Reshaping a minibinder against a fungal carbonic anhydrase

A lone tryptophan stands out at this site on a carbonic anhydrase from sordariomyceta. It sits on a strand, in a region that also includes a strand rich in methionine and histidine, greasy helical side chains and several loop arginines.

Target sequence, possibly one domain of the protein: MPSSPTVQELLKRNAQSAKNHEPIPTLTEISQLPAEQQLPMPKWFIVSCCDNRIDPFEILGLEKWDAVVVRSCAGRIAPQMQNLLFLDNVLHFTDVMIMHHTDCSAELFKNDDLRDILKERAPEESATIEELRLPGFDE

Starting minibinder, 68 residues: RRLRVYPKGNYLYIEVNDKKIRFPLKDEDVEVQPAVVPRGKSPDDPNSLLVYIVRIPLEVFLKLYLKQ

Backbone model:
């Protein structure tokens, strides 16, 4: 099995990608576009599971301006509500999309099982661990 | 924690705090569509992942959320 890439390997990949990078506009440049050249505003707010097998851009053929995509364990939207409310004020979304899938890792563990594991690792933090918001389907 | 959205049976469930609301999967305002992430070369492979794509109009979603 190849090991995970180091930061140096990732920076080398970035240096190579930058050679072919198309310029991106600044927010100032976007705000100054003539009305007939305004960029499309993303109208979808998409919450997807973090599972790497589920890539919303790939699955839906999304183009750059189609959506704001966020990832949450188990596809939970609750952790993303601050982002939704903030960005809706800027982008004025029309739709929310939530992507769940079969064979989700959140089906493998109950939140209480995770809390037990965390308490064994850090018993002095047991009260904090009890109050954690966790994504499992038992809550 | 106060907000969950998930499919179960023939319904989509939206839980907001203590309230649970359900929609038929073919509701006009709420859409649930399957997509397939193939495991092999065919989407018909029985080990393919099924992705439930749940679409909710934002104003409907926010009304349910803000009633809490």

All structures and outcomes here were computed, not measured, with each change judged by how a model rated the predicted interface. A script chose the replacements, applying each set to the best sequence so far, called the working design. Residues belong to the binder unless marked as the target's. The model could not place the starting binder with confidence.

R1→F + L3→N + Y65→F scored about level with the start, which remained the working design. N3, on the first strand, only grazed target T102 and E107. Neither F1 at the chain's tip nor F65 in the helix found a lasting partner, so the new rings apparently added little.

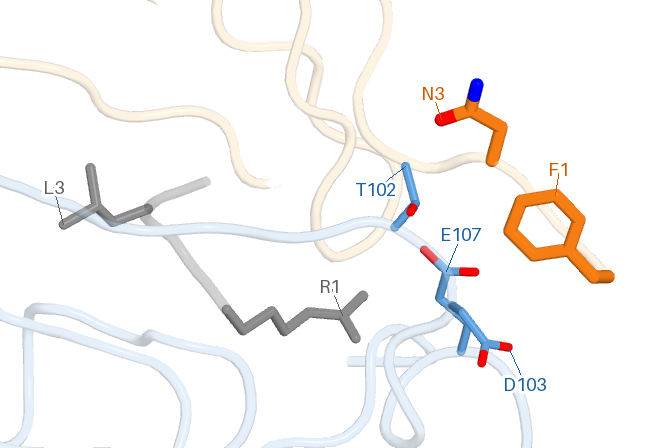
L3→N and R1→F near target T102, D103 and E107, with the old binder overlaid on the new pose, old side chains gray, new ones orange and target residues blue. These views use one predicted model apiece and draw its polar contacts as dashes; a bond that most other predictions lack is treated as absent in the text.

K20→I + V54→I + Y65→W outperformed the start in silico and became the working design. A defined pose emerged, in which I54 on the fifth strand hydrogen-bonded to target I98, backbone to backbone, and W65 lay against target M81 and L85. I20 made no steady contact. A broad indole plausibly suits that greasy helical surface, though no replacement was tested alone.

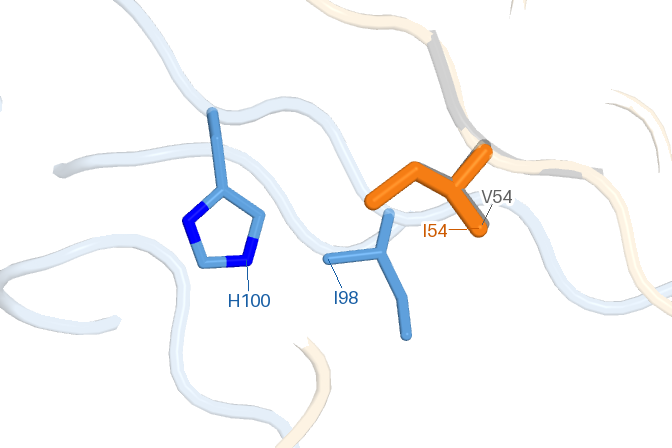
V54→I beside target I98 and H100.

R2→D + L3→I + L25→K brought a predicted loss. D2 formed a salt bridge with target R133, which the arginine had only brushed. However, L3 had covered target I77, A78 and M81, whereas I3 reached only the first of these. Loop position 25 stayed off the interface. The lost packing may have outweighed the new charge pair.

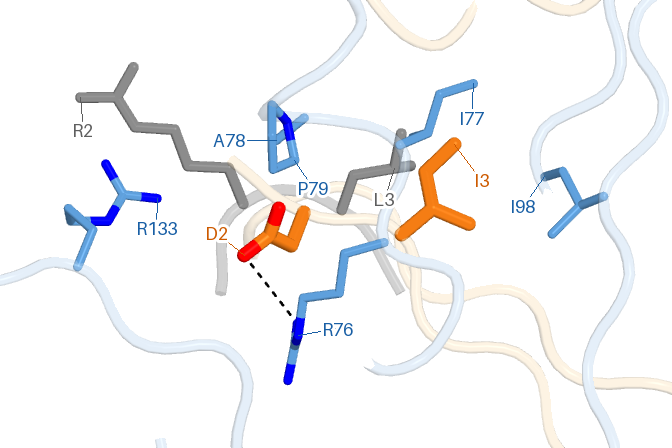
R2→D and L3→I near target R76, I77, A78 and R133, with the old binder overlaid on the new pose.

With L49→Y + L50→T + V51→A, the modelled interface deteriorated sharply and no reliable pose remained. These fifth-strand residues had each engaged the target: L49 against target R53 and D103, the L50 backbone bonded to target T102, and V51 against target M99. Changing all three may have unseated this end of the strand.

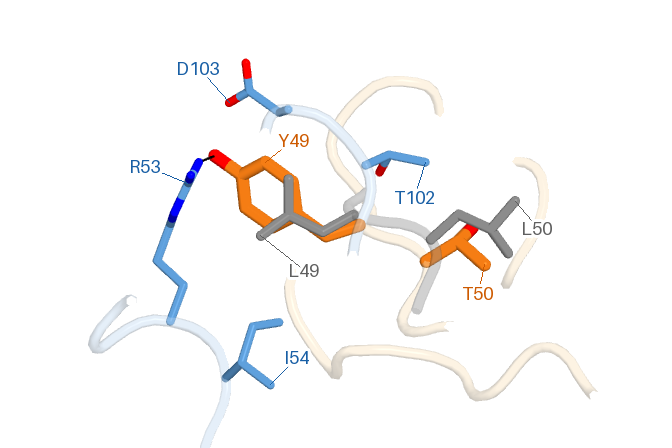
L49→Y and L50→T with target R53, I54, T102 and D103.

V37→A + I56→F + P57→A underperformed in silico, leaving the binder's placement uncertain. V37 had rested on target I59, I56 had paired its backbone with target V96, and P57 had skimmed target T94 and D95. A bulky ring beside a newly flexible position could have disturbed the strand pairing.

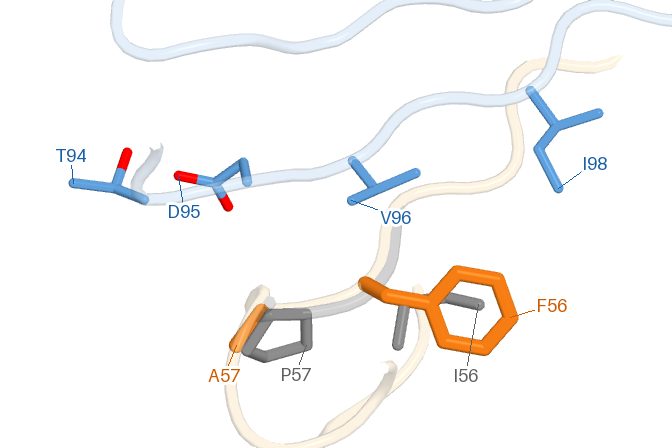
I56→F and P57→A with target T94, D95, V96 and I98.

L3→I + R4→A + L62→R scored below the working design and also lacked a dependable pose. Besides reshaping the L3 contact, it removed an arginine that had lain along target R76 and bonded to the backbone of target E139. It also put a charge where L62 had grazed target L85 and D88. Any of these might have contributed.

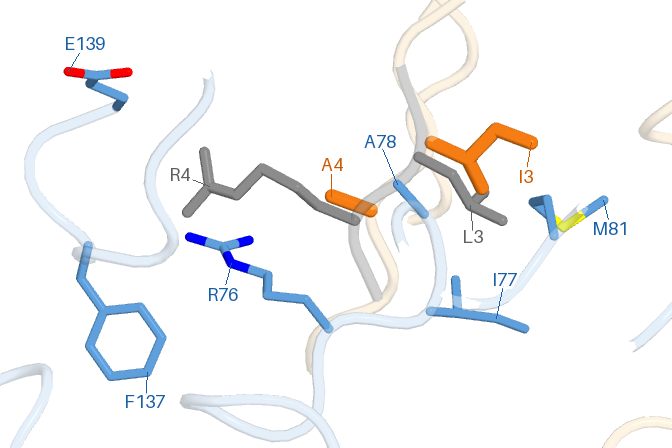
L3→I and R4→A among target R76, I77, A78, M81 and E139.

R2→P + I54→D + L58→M was far less likely to bind, by the model, which settled on no pose. Helix residue L58 had nestled among target L84, D88, F93 and T94. Methionine is more flexible than leucine, and aspartate is a poor strand former, so both that packing and the pairing of position 54 with target I98 may have suffered.

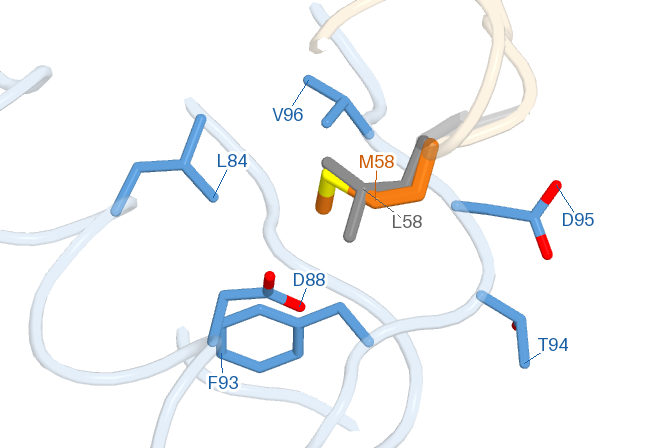
L58→M among target L84, D88, F93 and T94.

A large predicted loss followed R1→Y + V5→A + I54→L, again without a trustworthy pose. V5 had touched target I98 and bonded through its backbone to target H100, while R1 had been peripheral. Positions 5 and 54 both lost beta-branched side chains, which favor strands, perhaps loosening the structure around target I98.

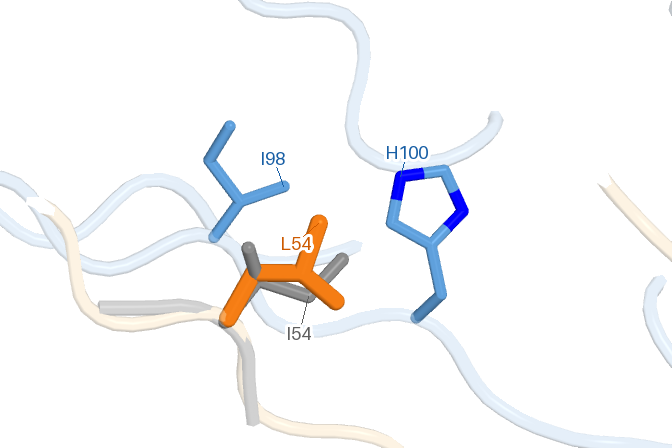
I54→L beside target I98 and H100.

V5→T + V37→W + P57→Q underperformed the working design, and the model could not place it securely. Threonine brought a hydroxyl to the nonpolar contact with target I98, tryptophan added considerable bulk by target I59, and glutamine removed proline's rigidity. The cause could not be narrowed further.

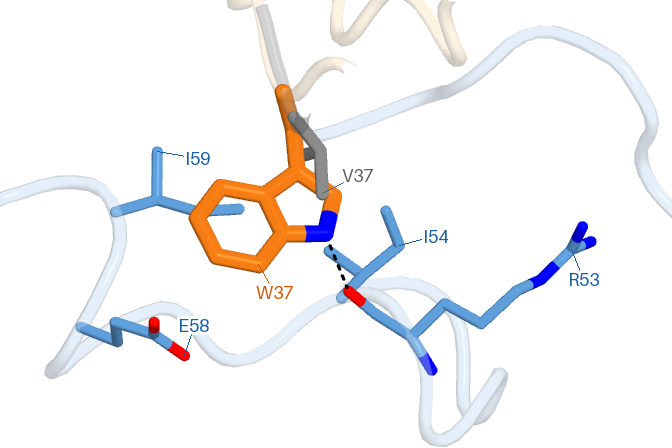
V37→W near target R53, I54, E58 and I59.

With R2→E + L50→K + F61→L, the modelled interface improved greatly, and all three were carried forward. E2 still only brushed target R133, but no longer shared its charge. K50 kept the backbone bonds to target T102 and also packed against it. In the helix, F61 had contacted target I77, M81 and L84, whereas L61 met target V96.

Elsewhere, P38 gained target E58 and I59, L49 traded target D103 for target I54, and V37 and V51 lost their packing. These scattered shifts suggest that the binder reseated, possibly because the smaller leucine allowed it.

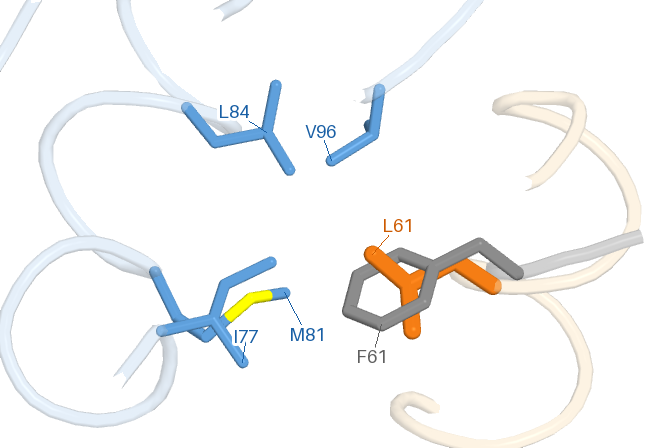
F61→L among target I77, M81, L84 and V96.

S48→A + Y52→I + I53→K scored far below this new working design. A48 stayed marginal, and I52 kept the backbone bond to target H100 while adding packing there. I53 had lain across target M97 and M99, but K53 met target L60 and M97, and the packing by P38 and K50 disappeared. A charge on that hydrophobic patch is a plausible cause.

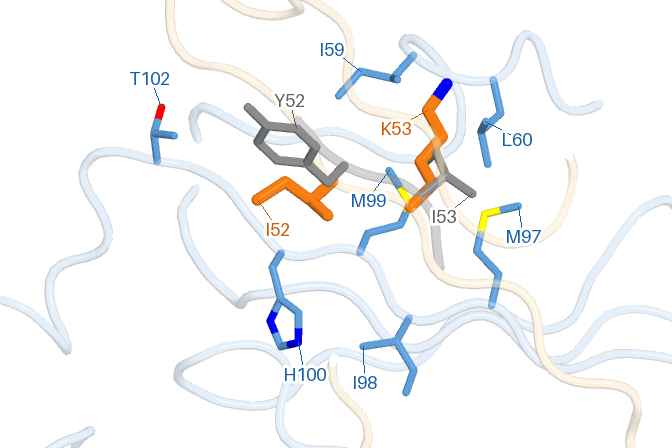
I53→K and Y52→I with target L60, M97, M99 and H100.

K50→L + Y52→I + R55→P produced a large predicted loss. Positions 50 and 52 kept their backbone bonds. P55 still touched target W44 but lost arginine's salt bridge to target D95, and proline generally fits poorly within a strand. Farther away, R1 lost its bond to target R133, and L3 slipped off target A78 and M81.

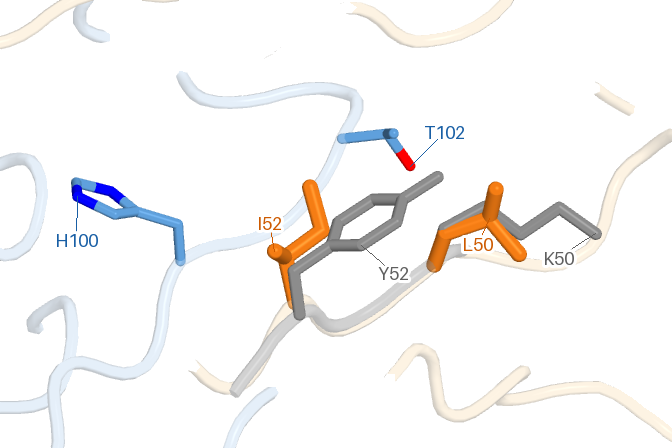
K50→L and Y52→I beside target H100 and T102.

E2→D + L3→I + Y52→I gave a predicted gain and became the working design. D2 formed the salt bridge with target R133 that E2 had lacked. I3 held target I77 and A78 but not M81, and I52 preserved the pairing with target H100. The bridge may have helped, yet each new residue had already appeared in a losing design, so the surrounding sequence evidently mattered.

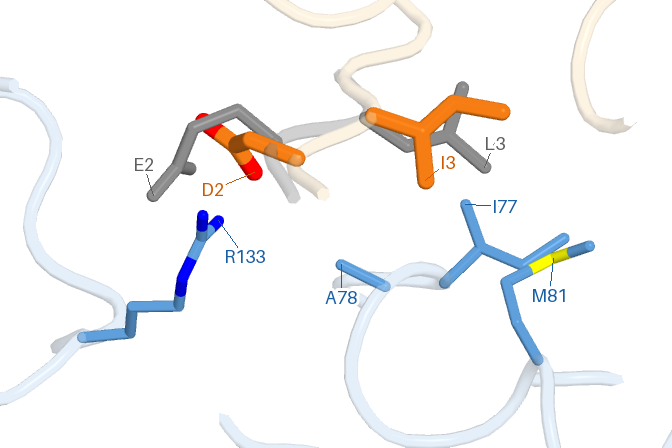
L3→I and E2→D with target I77, A78, M81 and R133.

R4→D + K50→L + I53→K underperformed heavily in silico. D4 turned a like-charge encounter with target R76 into a salt bridge, but bonded to the backbone of target I77 instead of E139. L50 retained the target T102 contacts, and K53 again lay against target L60 and M97. Either the new charge pair was no real advantage or the accompanying changes overwhelmed it.

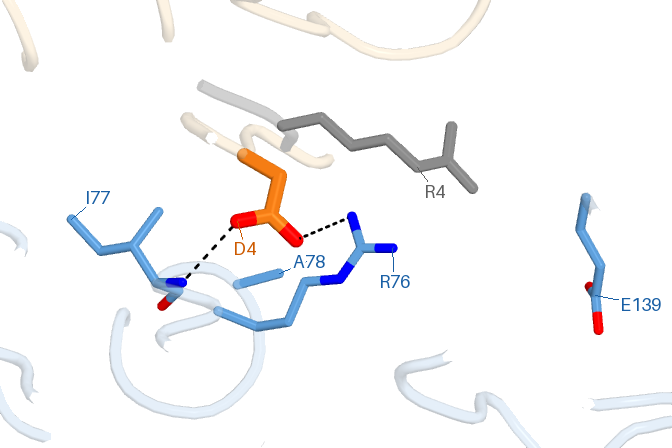
R4→D with target R76, I77, A78 and E139.

P7→V + K50→L + W65→Y was less likely to bind, by the model. Position 7 had no steady contact before or after, L50 engaged target T102 as lysine had, and Y65 touched target M81 as tryptophan had. The contacts did not explain this loss.

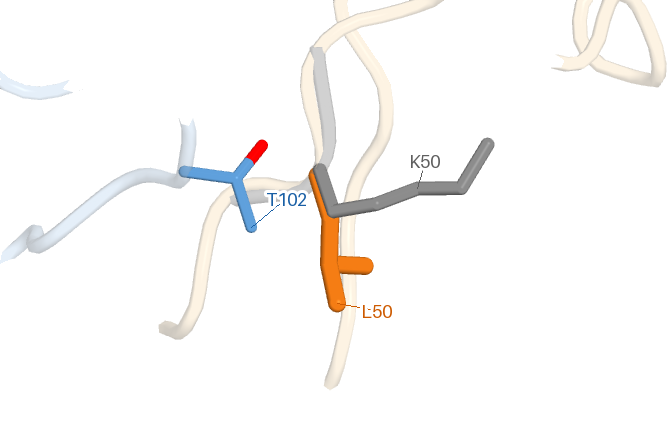
K50→L beside target T102.

After R4→E + V51→S + L61→I, the modelled interface deteriorated markedly. E4 formed a salt bridge with target R76 but gave up arginine's packing there and its bond to target E139. S51 made only glancing contacts, as valine had, and position 61 moved from target V96 to M81. Arginine's reach may have been worth more than a complementary charge.

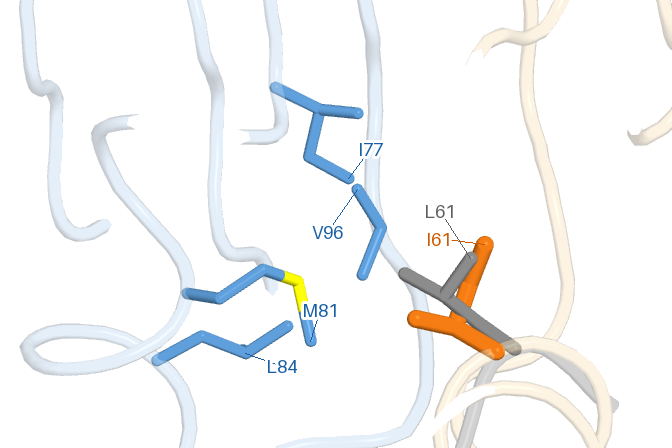
L61→I among target I77, M81, L84 and V96.

N10→D + K50→L + L61→F scored far below the working design and had no convincing pose. Loop residue N10 had been off the interface, while K50 and L61 had met target T102 and V96. Undoing two replacements from the earlier large gain hinted that one or both mattered, although an effect of D10 could not be excluded.

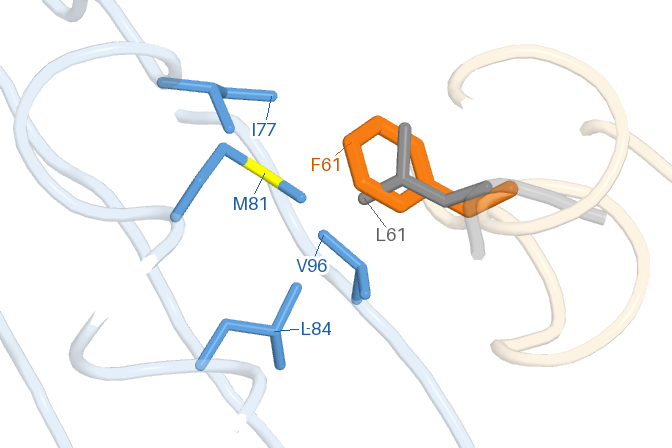
L61→F among target I77, M81, L84 and V96.

R1→Q + R4→D + I53→Q led to a steep predicted loss. Q1 lost the backbone bond to target R133, and polar Q53 shifted from target M97 to M99. D4 paired with target R76 and packed against target I77 and A78, while I3 left those two residues. Once again, that salt bridge came with a rearranged first strand and no overall benefit.

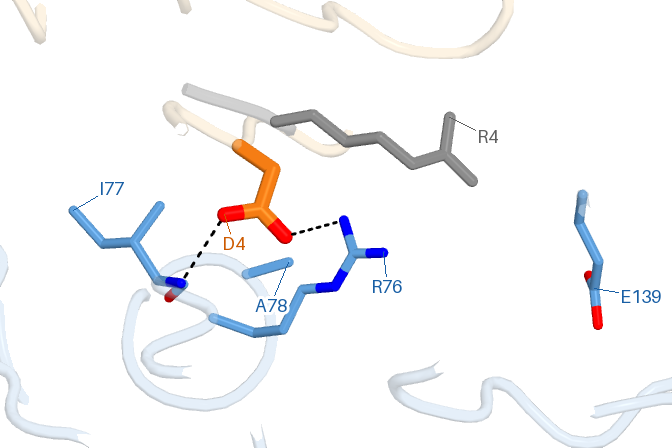
R4→D beside target R76, I77, A78 and E139.

R39→F + V51→L + L58→A underperformed in silico. F39 only skimmed target R53, and L51 gained packing against target I59 and H101. A58 kept its backbone bond to target T94 and touched target F93 and D95, but no longer reached target L84 or D88. Underfilling that hollow may have cost more than the added contacts returned.

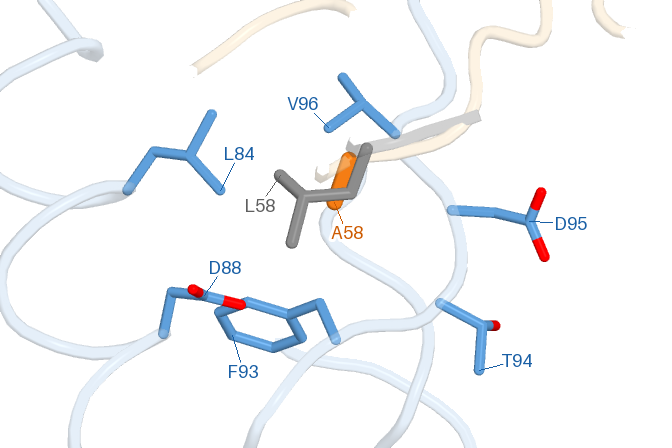
L58→A among target L84, D88, F93, T94 and D95.

The best design overall was therefore the one made by E2→D + L3→I + Y52→I, which scored far above the start and had a confidently predicted interface. Relative to the start, it carried R2→D + L3→I + K20→I + L50→K + Y52→I + V54→I + F61→L + Y65→W.

Final sequence: RDIRVYPKGNYLYIEVNDKIIRFPLKDEDVEVQPAVVPRGKSPDDPNSLKVIIIRIPLEVLLKLWLKQ

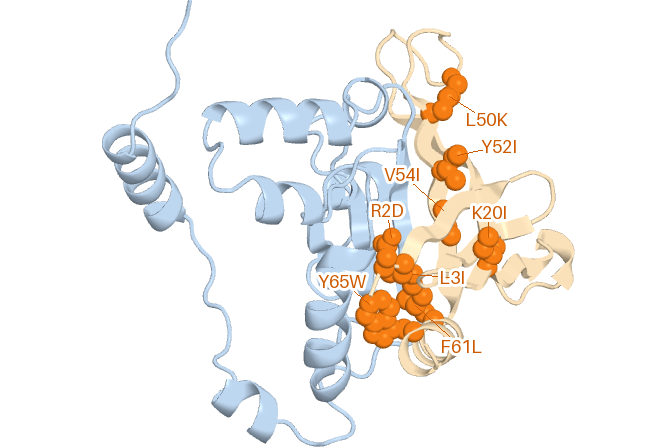
The final complex, with the target pale blue, the binder pale orange and side chains that differ from the start as orange spheres.

The predictions favor a binder that pairs a strand with the target's own, with the backbones of positions 50, 52, 54, 56 and 58 bonded to target T102, H100, I98, V96 and T94 respectively. Along it, they favor strand-forming isoleucines at 52, 54 and 56, lysine at 50, a hydrophobic residue at 53 over target M97, and arginine at 55 for target W44 and D95. Nonpolar packing surrounds this strand: L49 on target R53 and I54, a full-sized leucine at 58 between target L84 and F93, leucine at 61 on target V96, and tryptophan at 65 on target M81. Near the N-terminus, the preferred arrangement has an acid at 2 facing target R133, aliphatic residues at 3 and 5, and arginine at 4 reaching target E139.

Because replacements always came in groups, these preferences are inferences. With that limit, the predictions argue against polar residues at 53, aspartate or proline in the middle of the paired strand, shrinking 58, and putting an acid at 4 merely to match target R76.